Fitting a helical minibinder to a Tfx domain protein

This site asks a binder to cover oily and aromatic side chains while accommodating the charged and polar groups scattered among them. The target is the DNA binding protein Tfx C-terminal domain-containing protein from Ignicoccus hospitalis, and the binder is a 75-residue miniprotein that meets it with two helices. All structures and outcomes here are computed predictions, untested by experiment.

Target sequence: MLRSKGYGVTEIAKMLNTSKQNVTSLIKRGMKNVKKYEVTYKLLKASGAKRVVFFDEGVKLYDVASQLIKIADSLSIKLKGNINDIMSYLKFEGDVINGALAKPHAVGVLEDGHLVVLKDEALEEFGKLVTLYETVVNKGDLSER

Starting binder: MSKKEKEVIKAIKRLFKFFLKKVVKALKFLAKGDVDSKDYENAIESIEIYLKLMGGLVKGMKEVYEEEKEKEKKQ

Structure prediction before any mutation:
């Protein structure tokens, strides 16, 4: 919304003519937190993903499911099944030991309420693709519509 | 093909293999025969999701090849 208000292209072009380094630095800072998962985001967006959430090793499965439900609610997405169904799917797809993640995972929330679980090689390969996405995201606004 | 484009293709191939392994694993799980209804549902959903992601990877590879062809025509 703010990006589409015309504050964007015309004003930035003027600033680029007089202060390129400042505008470039601001854009790079806005993209800093996204680089780790940009490729994951592109892949999951192609599959209909609305949001990607990262979970560290040791996070309890219940907390993973609860947070995904909260995130889906904030996006007006109804996840398939109840919390027990979600935990069952996460246990089926993920690496879980004693009710907690045994390693880092990324989970994508799809527009149709499906969850995509990524780990291992998929996480590793996403880092390689992030550097190739440096200039695609306009003005560092990556989170919502 | 540029060095960056070669790295994209390599990453896509490795992700494709990872997703294919997940599909095969889910199919073998279903073939066991003693799968309760929840595990059956999870396996089917897994297959559907990974096939969708593999389709996206193929589309991405096609876009890289199309862009490379356009560069050669400009020469």

Each round makes one or more replacements in the parent, meaning the best design so far. Replacements are always in the binder.

Round 1. Q: With leucine in place of Ile49 and valine in place of Leu53, the variant is predicted to bind about as well as the parent. True or false?
A: False; it is predicted to bind worse, and the parent stays. On helix 2, Ile49 rests against the target's His114 and Val116, and Leu53 also meets Val116. The variant has no reliable modelled placement, although both replacements are hydrophobic. Branching at position 49 or reach at position 53 may matter, but their effects cannot be separated here.

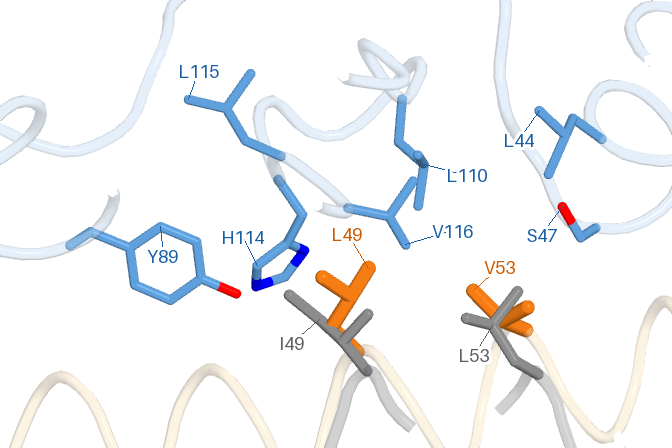
Leucine in place of Ile49 and valine in place of Leu53 near target His114 and Val116, with old side chains gray, new ones orange and target residues blue. Throughout, dashed lines are the polar contacts of just the one model drawn; some don't hold up in repeat predictions, and the text doesn't count them.

Round 2. Q: Do isoleucine in place of Phe18 and arginine in place of Lys22 improve or worsen predicted binding?
A: They improve it, and both are carried forward. On helix 1, Ile18 lies against the target's Glu121 and Ala122, as the phenylalanine does. Lys22 makes a salt bridge and a backbone hydrogen bond with target Glu93, whereas Arg22 in this model only grazes target Val117 and Lys119. These contacts do not readily explain the gain.

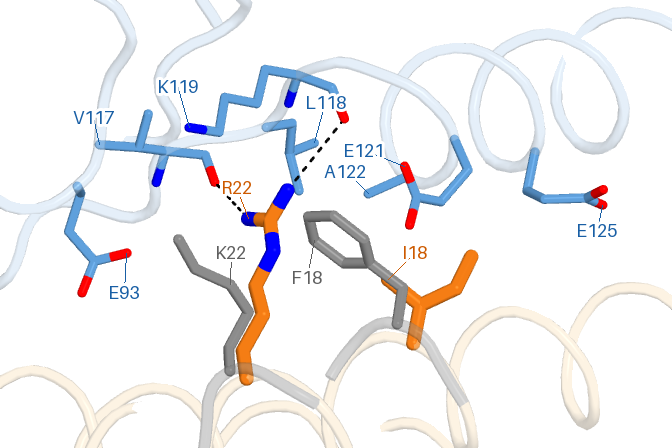
Isoleucine in place of Phe18 and arginine in place of Lys22, with target Glu93, Lys119, Glu121 and Ala122.

Round 3. Q: What affinity change is expected with glutamine in place of Lys38 and leucine in place of Glu45?
A: None to speak of, so the parent stays. On helix 2, Gln38 keeps contact with target Ser88 but gives up the salt bridge to Asp85. Leu45 still covers target Tyr89 and His114 but cannot hydrogen-bond to the histidine. Those polar links may be worth little, or leucine's oily surface may offset their loss.

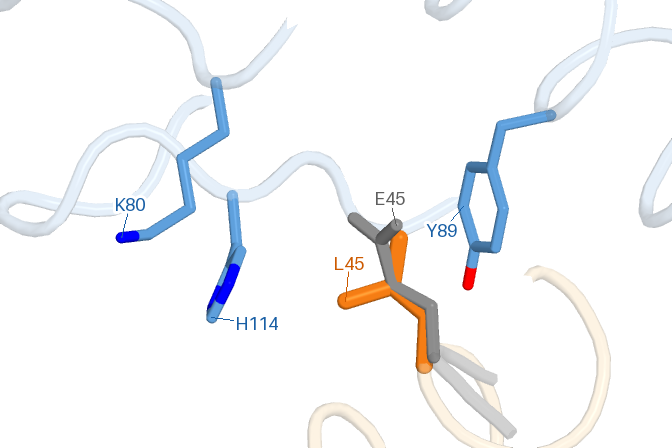
Leucine in place of Glu45, with target Lys80, Tyr89 and His114.

Round 4. Q: May I ask whether alanine in place of Asn42 is bad news for predicted binding?
A: Yes, very bad news, and it is dropped. Asn42, on helix 2, hydrogen-bonds to target Ser88 while nestling against Tyr89 and Phe92. Alanine removes the amide, and no dependable bound arrangement emerges. Since this is the only replacement, the asparagine appears to be an anchor, probably supplying both a polar link and a close fit beside the two rings.

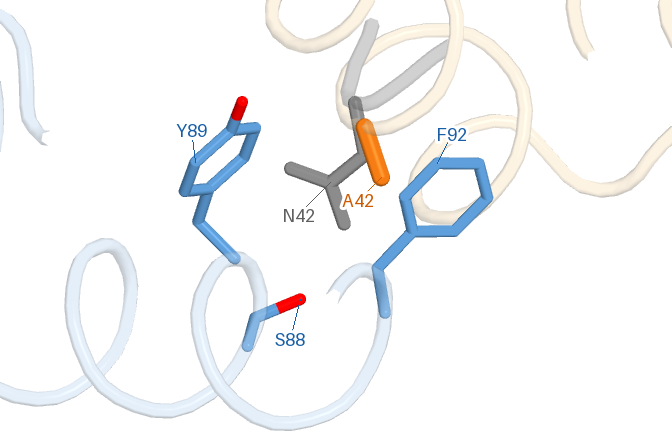
Alanine in place of Asn42, overlaid on the parent's pose, with target Ser88, Tyr89 and Phe92.

Round 5. Q: How is the modelled bound state affected by asparagine in place of Glu7, methionine in place of Phe19, aspartate in place of Asn42 and tyrosine in place of Ser46?
A: It is greatly destabilised, and the parent stays. In the parent, Glu7 and Phe19 on helix 1 touch target Leu132 and Leu118 respectively, while Asn42 and Ser46 on helix 2 hydrogen-bond to target Ser88 and Glu93. The variant cannot be placed with confidence. Aspartate may bring unwelcome negative charge near Glu93, and tyrosine may crowd the serine's space, but no single culprit is established.

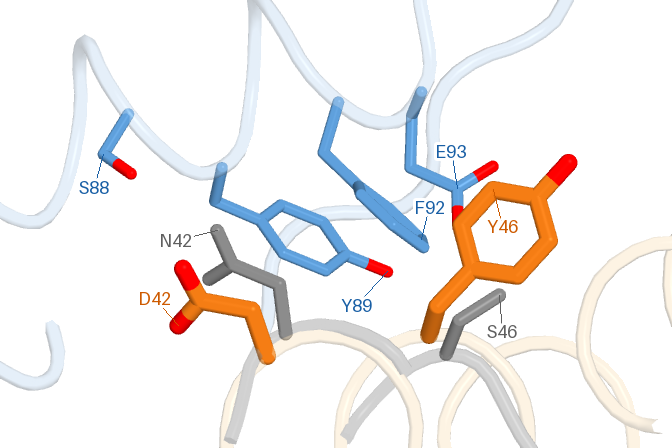
Tyrosine in place of Ser46 and aspartate in place of Asn42, overlaid on the parent's pose, with target Ser88, Tyr89, Phe92 and Glu93.

Round 6. Q: Arginine in place of Lys59 leaves predicted binding about equal to the parent's. True or false?
A: True, and the lysine stays. Lys59, on helix 2, has no lasting contact with the target, while arginine reaches the backbone of target Ala46 with a hydrogen bond. That bond may only just repay the cost of holding a flexible side chain still.

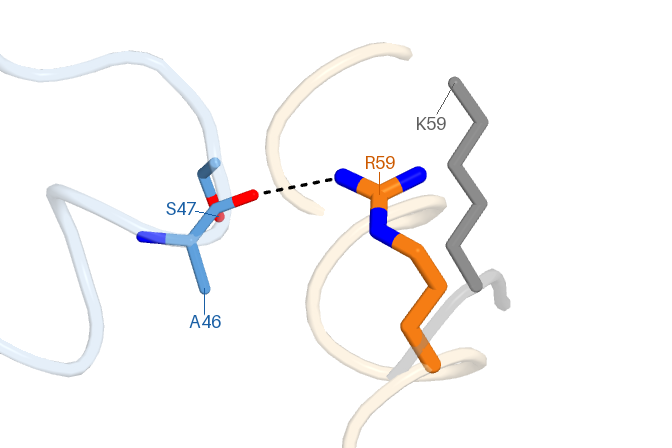
Arginine in place of Lys59, with target Ala46 and Ser47.

Round 7. Q: Can you tell me whether glutamine in place of Asn42 and isoleucine in place of Ser46 improve or worsen predicted binding?
A: They worsen it greatly, and neither is kept. The parent hydrogen-bonds to target Ser88 and Glu93 from these positions; the variant finds no convincing fit. Glutamine retains the amide but carries it one carbon farther out, and isoleucine trades a hydroxyl for oily bulk. Either could upset what seems a closely spaced polar patch.

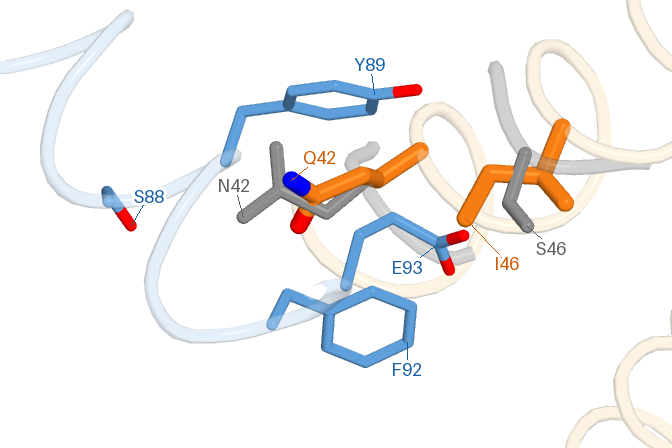
Glutamine in place of Asn42 and isoleucine in place of Ser46, with target Ser88, Tyr89, Phe92 and Glu93.

Round 8. Q: What is the expected affinity change with arginine in place of Lys25?
A: An increase, and Arg25 joins the parent. The lysine, on helix 1, has no regular partner on the target, but arginine hydrogen-bonds to the backbone of target Phe92. Binder Leu53 also gains contact with target Ser47. Since the charge is unchanged, the benefit plausibly comes from arginine's longer reach and its broad array of hydrogen-bond donors.

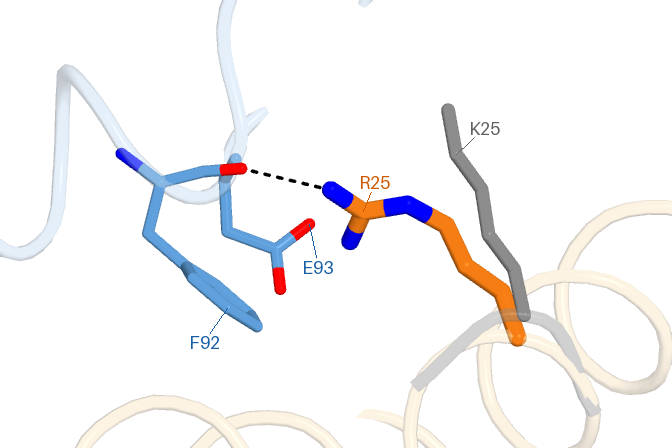
Arginine in place of Lys25, with target Phe92 and Glu93.

Round 9. Q: Would threonine in place of Ala11 and threonine in place of Ile49 be bad news for predicted binding?
A: No, they are good news, and both are kept. On helix 1, Ala11 only brushes target Glu125 and Leu129, whereas Thr11 settles against Leu129. Nearby, binder Ile12 and Leu15 gain contact with that leucine, and Leu15 with target Phe126. Thr49 loses the isoleucine's contact with target Tyr89 but keeps His114 and Val116, adding a hydrogen bond to the histidine. Threonine's pairing of methyl and hydroxyl may suit these partly polar surfaces, though either replacement could account for the gain.

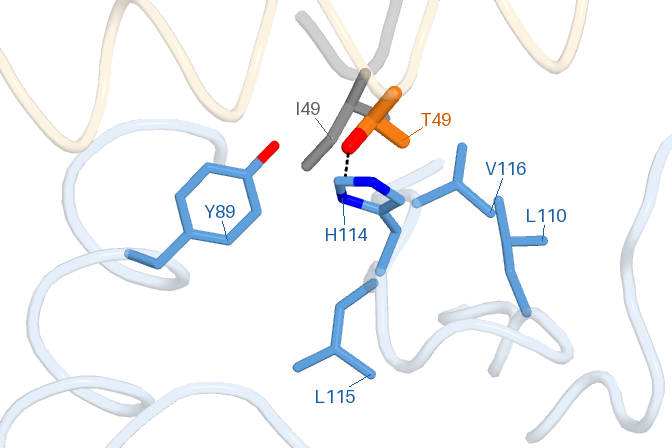
Threonine in place of Ile49, with target Tyr89, His114 and Val116.

Round 10. Q: How would you characterise the impact of methionine in place of Leu53 on the modelled bound state?
A: It is stabilised, and Met53 is carried forward. Methionine preserves the contacts with target Ser47 and Val116 and extends to Leu110. Elsewhere, binder Thr11 gains contact with target Glu125, and binder Tyr50 with target Val116. A longer, flexible side chain probably follows this largely hydrophobic surface more closely.

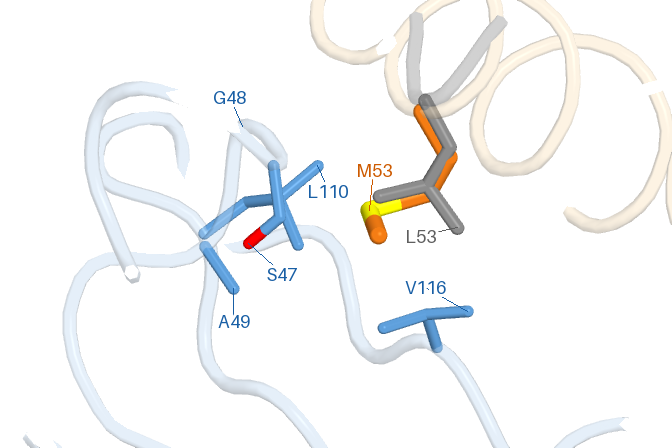
Methionine in place of Leu53, with target Ser47, Leu110 and Val116.

Round 11. Q: A variant with leucine in place of Glu5, arginine in place of Phe29, phenylalanine in place of Asn42 and aspartate in place of Glu48 roughly matches the parent in predicted binding. True or false?
A: False; it is predicted to bind far worse and is discarded. In the parent, Glu5 and Phe29 on helix 1 meet target Val136 and Phe92 respectively, and Glu48 on helix 2 meets target His114. The variant's position on the target is uncertain. Losing the bond from Asn42 to target Ser88 is a likely contributor, given round 4, but the other replacements may also hurt.

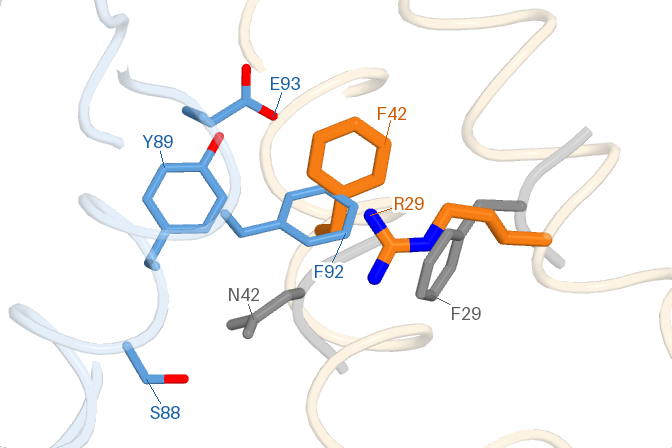
Phenylalanine in place of Asn42 and arginine in place of Phe29, overlaid on the parent's pose, with target Ser88, Tyr89 and Phe92.

Round 12. Q: Does phenylalanine in place of Met53 improve or worsen predicted binding?
A: Neither; it looks neutral, and methionine stays. The ring keeps target Ser47 and Val116 but exchanges Leu110 for Phe126. Binder Leu57 picks up target Ser47, while binder Lys52 loses target Leu110. The gains and losses seem to cancel, suggesting room for more than one large hydrophobic shape.

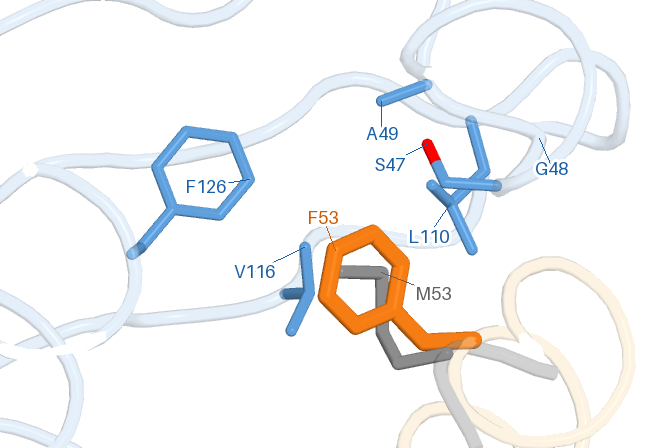
Phenylalanine in place of Met53, with target Ser47, Leu110, Val116 and Phe126.

Round 13. Q: What affinity change is expected with glycine in place of Ala43 and alanine in place of Leu57?
A: Hardly any, and neither is kept. Both helix 2 positions only skim the target: position 43 at Phe92 throughout, and position 57 at Leu129 before and Ser47 after. Binder Glu67 gains a salt bridge to the target's Lys42, while binder Glu7 and Val8 lose target Leu132, and binder Ile12 loses target Leu129. The trimmed side chains probably contribute little directly.

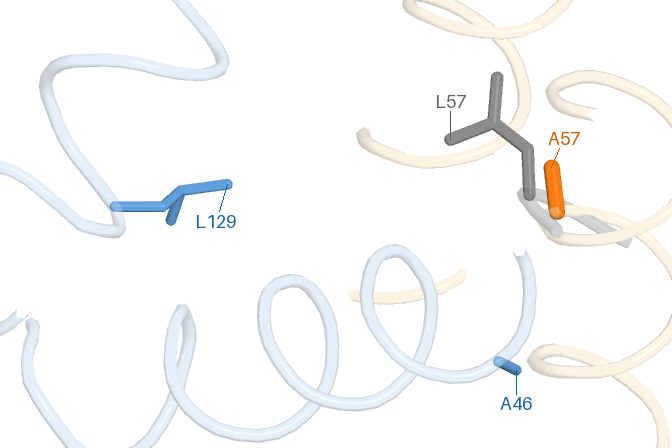
Alanine in place of Leu57, with target Ala46 and Leu129.

Round 14. Q: Is it bad news for predicted binding to put proline in place of Arg22, valine in place of Lys38, glycine in place of Ala43 and alanine in place of Ser46?
A: Yes, severely so, and the parent stays. In this parent, Arg22 makes a salt bridge and a backbone hydrogen bond with target Glu93, Ser46 bonds to the same glutamate, and Lys38 pairs with target Asp85. Ala43 makes only glancing contact with target Phe92. The variant yields no trustworthy complex. It removes three polar side chains, and proline and glycine both tend to weaken helices, so several causes are plausible.

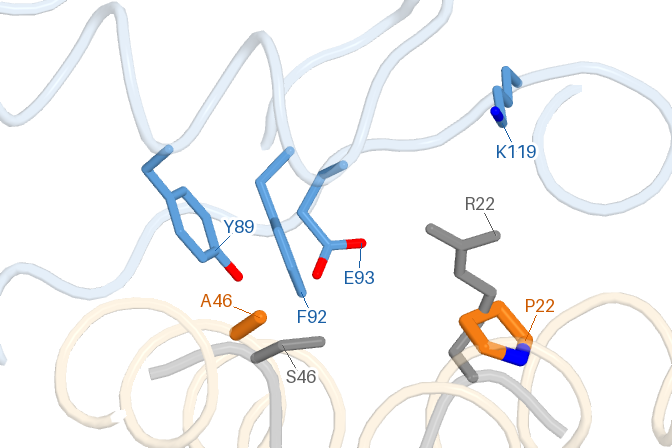
Proline in place of Arg22 and alanine in place of Ser46, overlaid on the parent's pose, with target Phe92, Glu93 and Lys119.

Round 15. Q: What happens to the modelled bound state with glutamine in place of Lys38, leucine in place of Glu45, alanine in place of Gly55 and valine in place of Glu67?
A: It is stabilised, and all four helix 2 replacements are kept. Gln38 retains target Ser88 without the Asp85 salt bridge, and Leu45 retains target Lys80 and Tyr89 but leaves His114. That histidine gains a hydrogen bond from binder Glu48 and loses the one from Thr49. Val67 meets target Val137, where the glutamate has no steady partner. Position 55 stays clear of the target, though alanine may firm up the helix. The first two replacements look neutral in round 3, which points toward Ala55 or Val67, but the parent has changed since then.

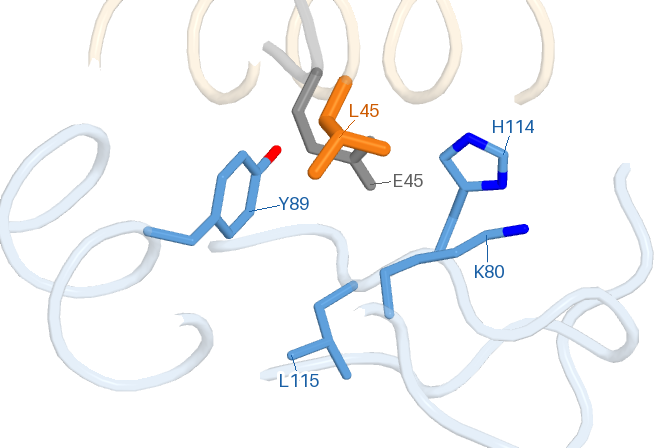
Leucine in place of Glu45, with target Lys80, Tyr89, His114 and Leu115.

Round 16. Q: With valine in place of Leu45 and leucine in place of Tyr50, predicted binding is about the same as the parent's. True or false?
A: True, so the parent stays. Val45 keeps target Tyr89 but loses Lys80. Tyr50, on helix 2, touches target Val116 and hydrogen-bonds to Glu93 and the Val117 backbone, whereas Leu50 makes no persistent contact. Binder Arg22 shifts its backbone hydrogen bond from target Glu93 to Val117 and moves away from the like charge of Lys119. Binder Ala43 closes on target Phe92, while binder Glu48 loses packing against target His114. This rearrangement may compensate for the missing tyrosine.

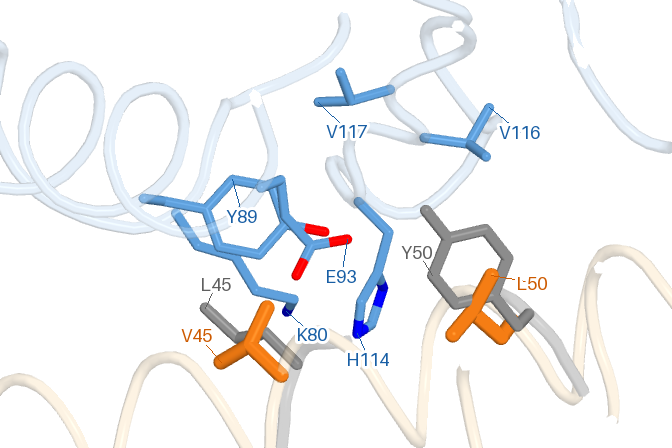
Valine in place of Leu45 and leucine in place of Tyr50, with target Lys80, Tyr89, Glu93, Val116 and Val117.

The best design overall comes from round 15 and is predicted to bind far better than the start, with a confidently modelled interface. It carries Thr11, Ile18, Arg22, Arg25, Gln38, Leu45, Thr49, Met53, Ala55 and Val67.

Final binder: MSKKEKEVIKTIKRLFKIFLKRVVRALKFLAKGDVDSQDYENAILSIETYLKMMAGLVKGMKEVYEVEKEKEKKQ

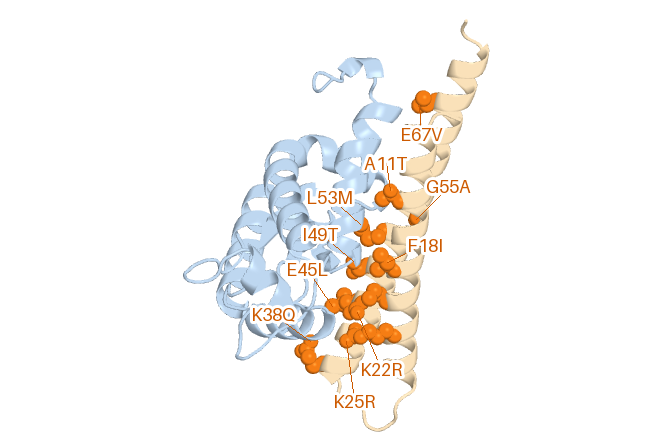
The whole final complex, with the target pale blue, the binder pale orange and side chains that differ from the start as orange spheres.

The predictions favour, most clearly, asparagine at binder position 42, fitted against target Ser88, Tyr89 and Phe92. Around it they favour arginine at 25 to reach the Phe92 backbone, and support keeping a small hydroxyl at 46 and a positive side chain at 22 facing target Glu93. Every variant lacking Ser46 fares far worse, although each also carries other replacements.

Along the target's strands, the predictions favour a long hydrophobic side chain at binder position 53 and suggest a beta-branched one, such as threonine, at 49. The best design also lines the target helix running from Glu121 to Val137 with mostly nonpolar groups, including binder Val8, Thr11, Ile12, Leu15, Ile18 and Val67. Binder positions 38, 45, 50 and 59 appear more forgiving. The main thing to avoid is replacing Asn42; on less direct evidence, so are bulk at 46, proline at 22 and a shorter side chain at 53.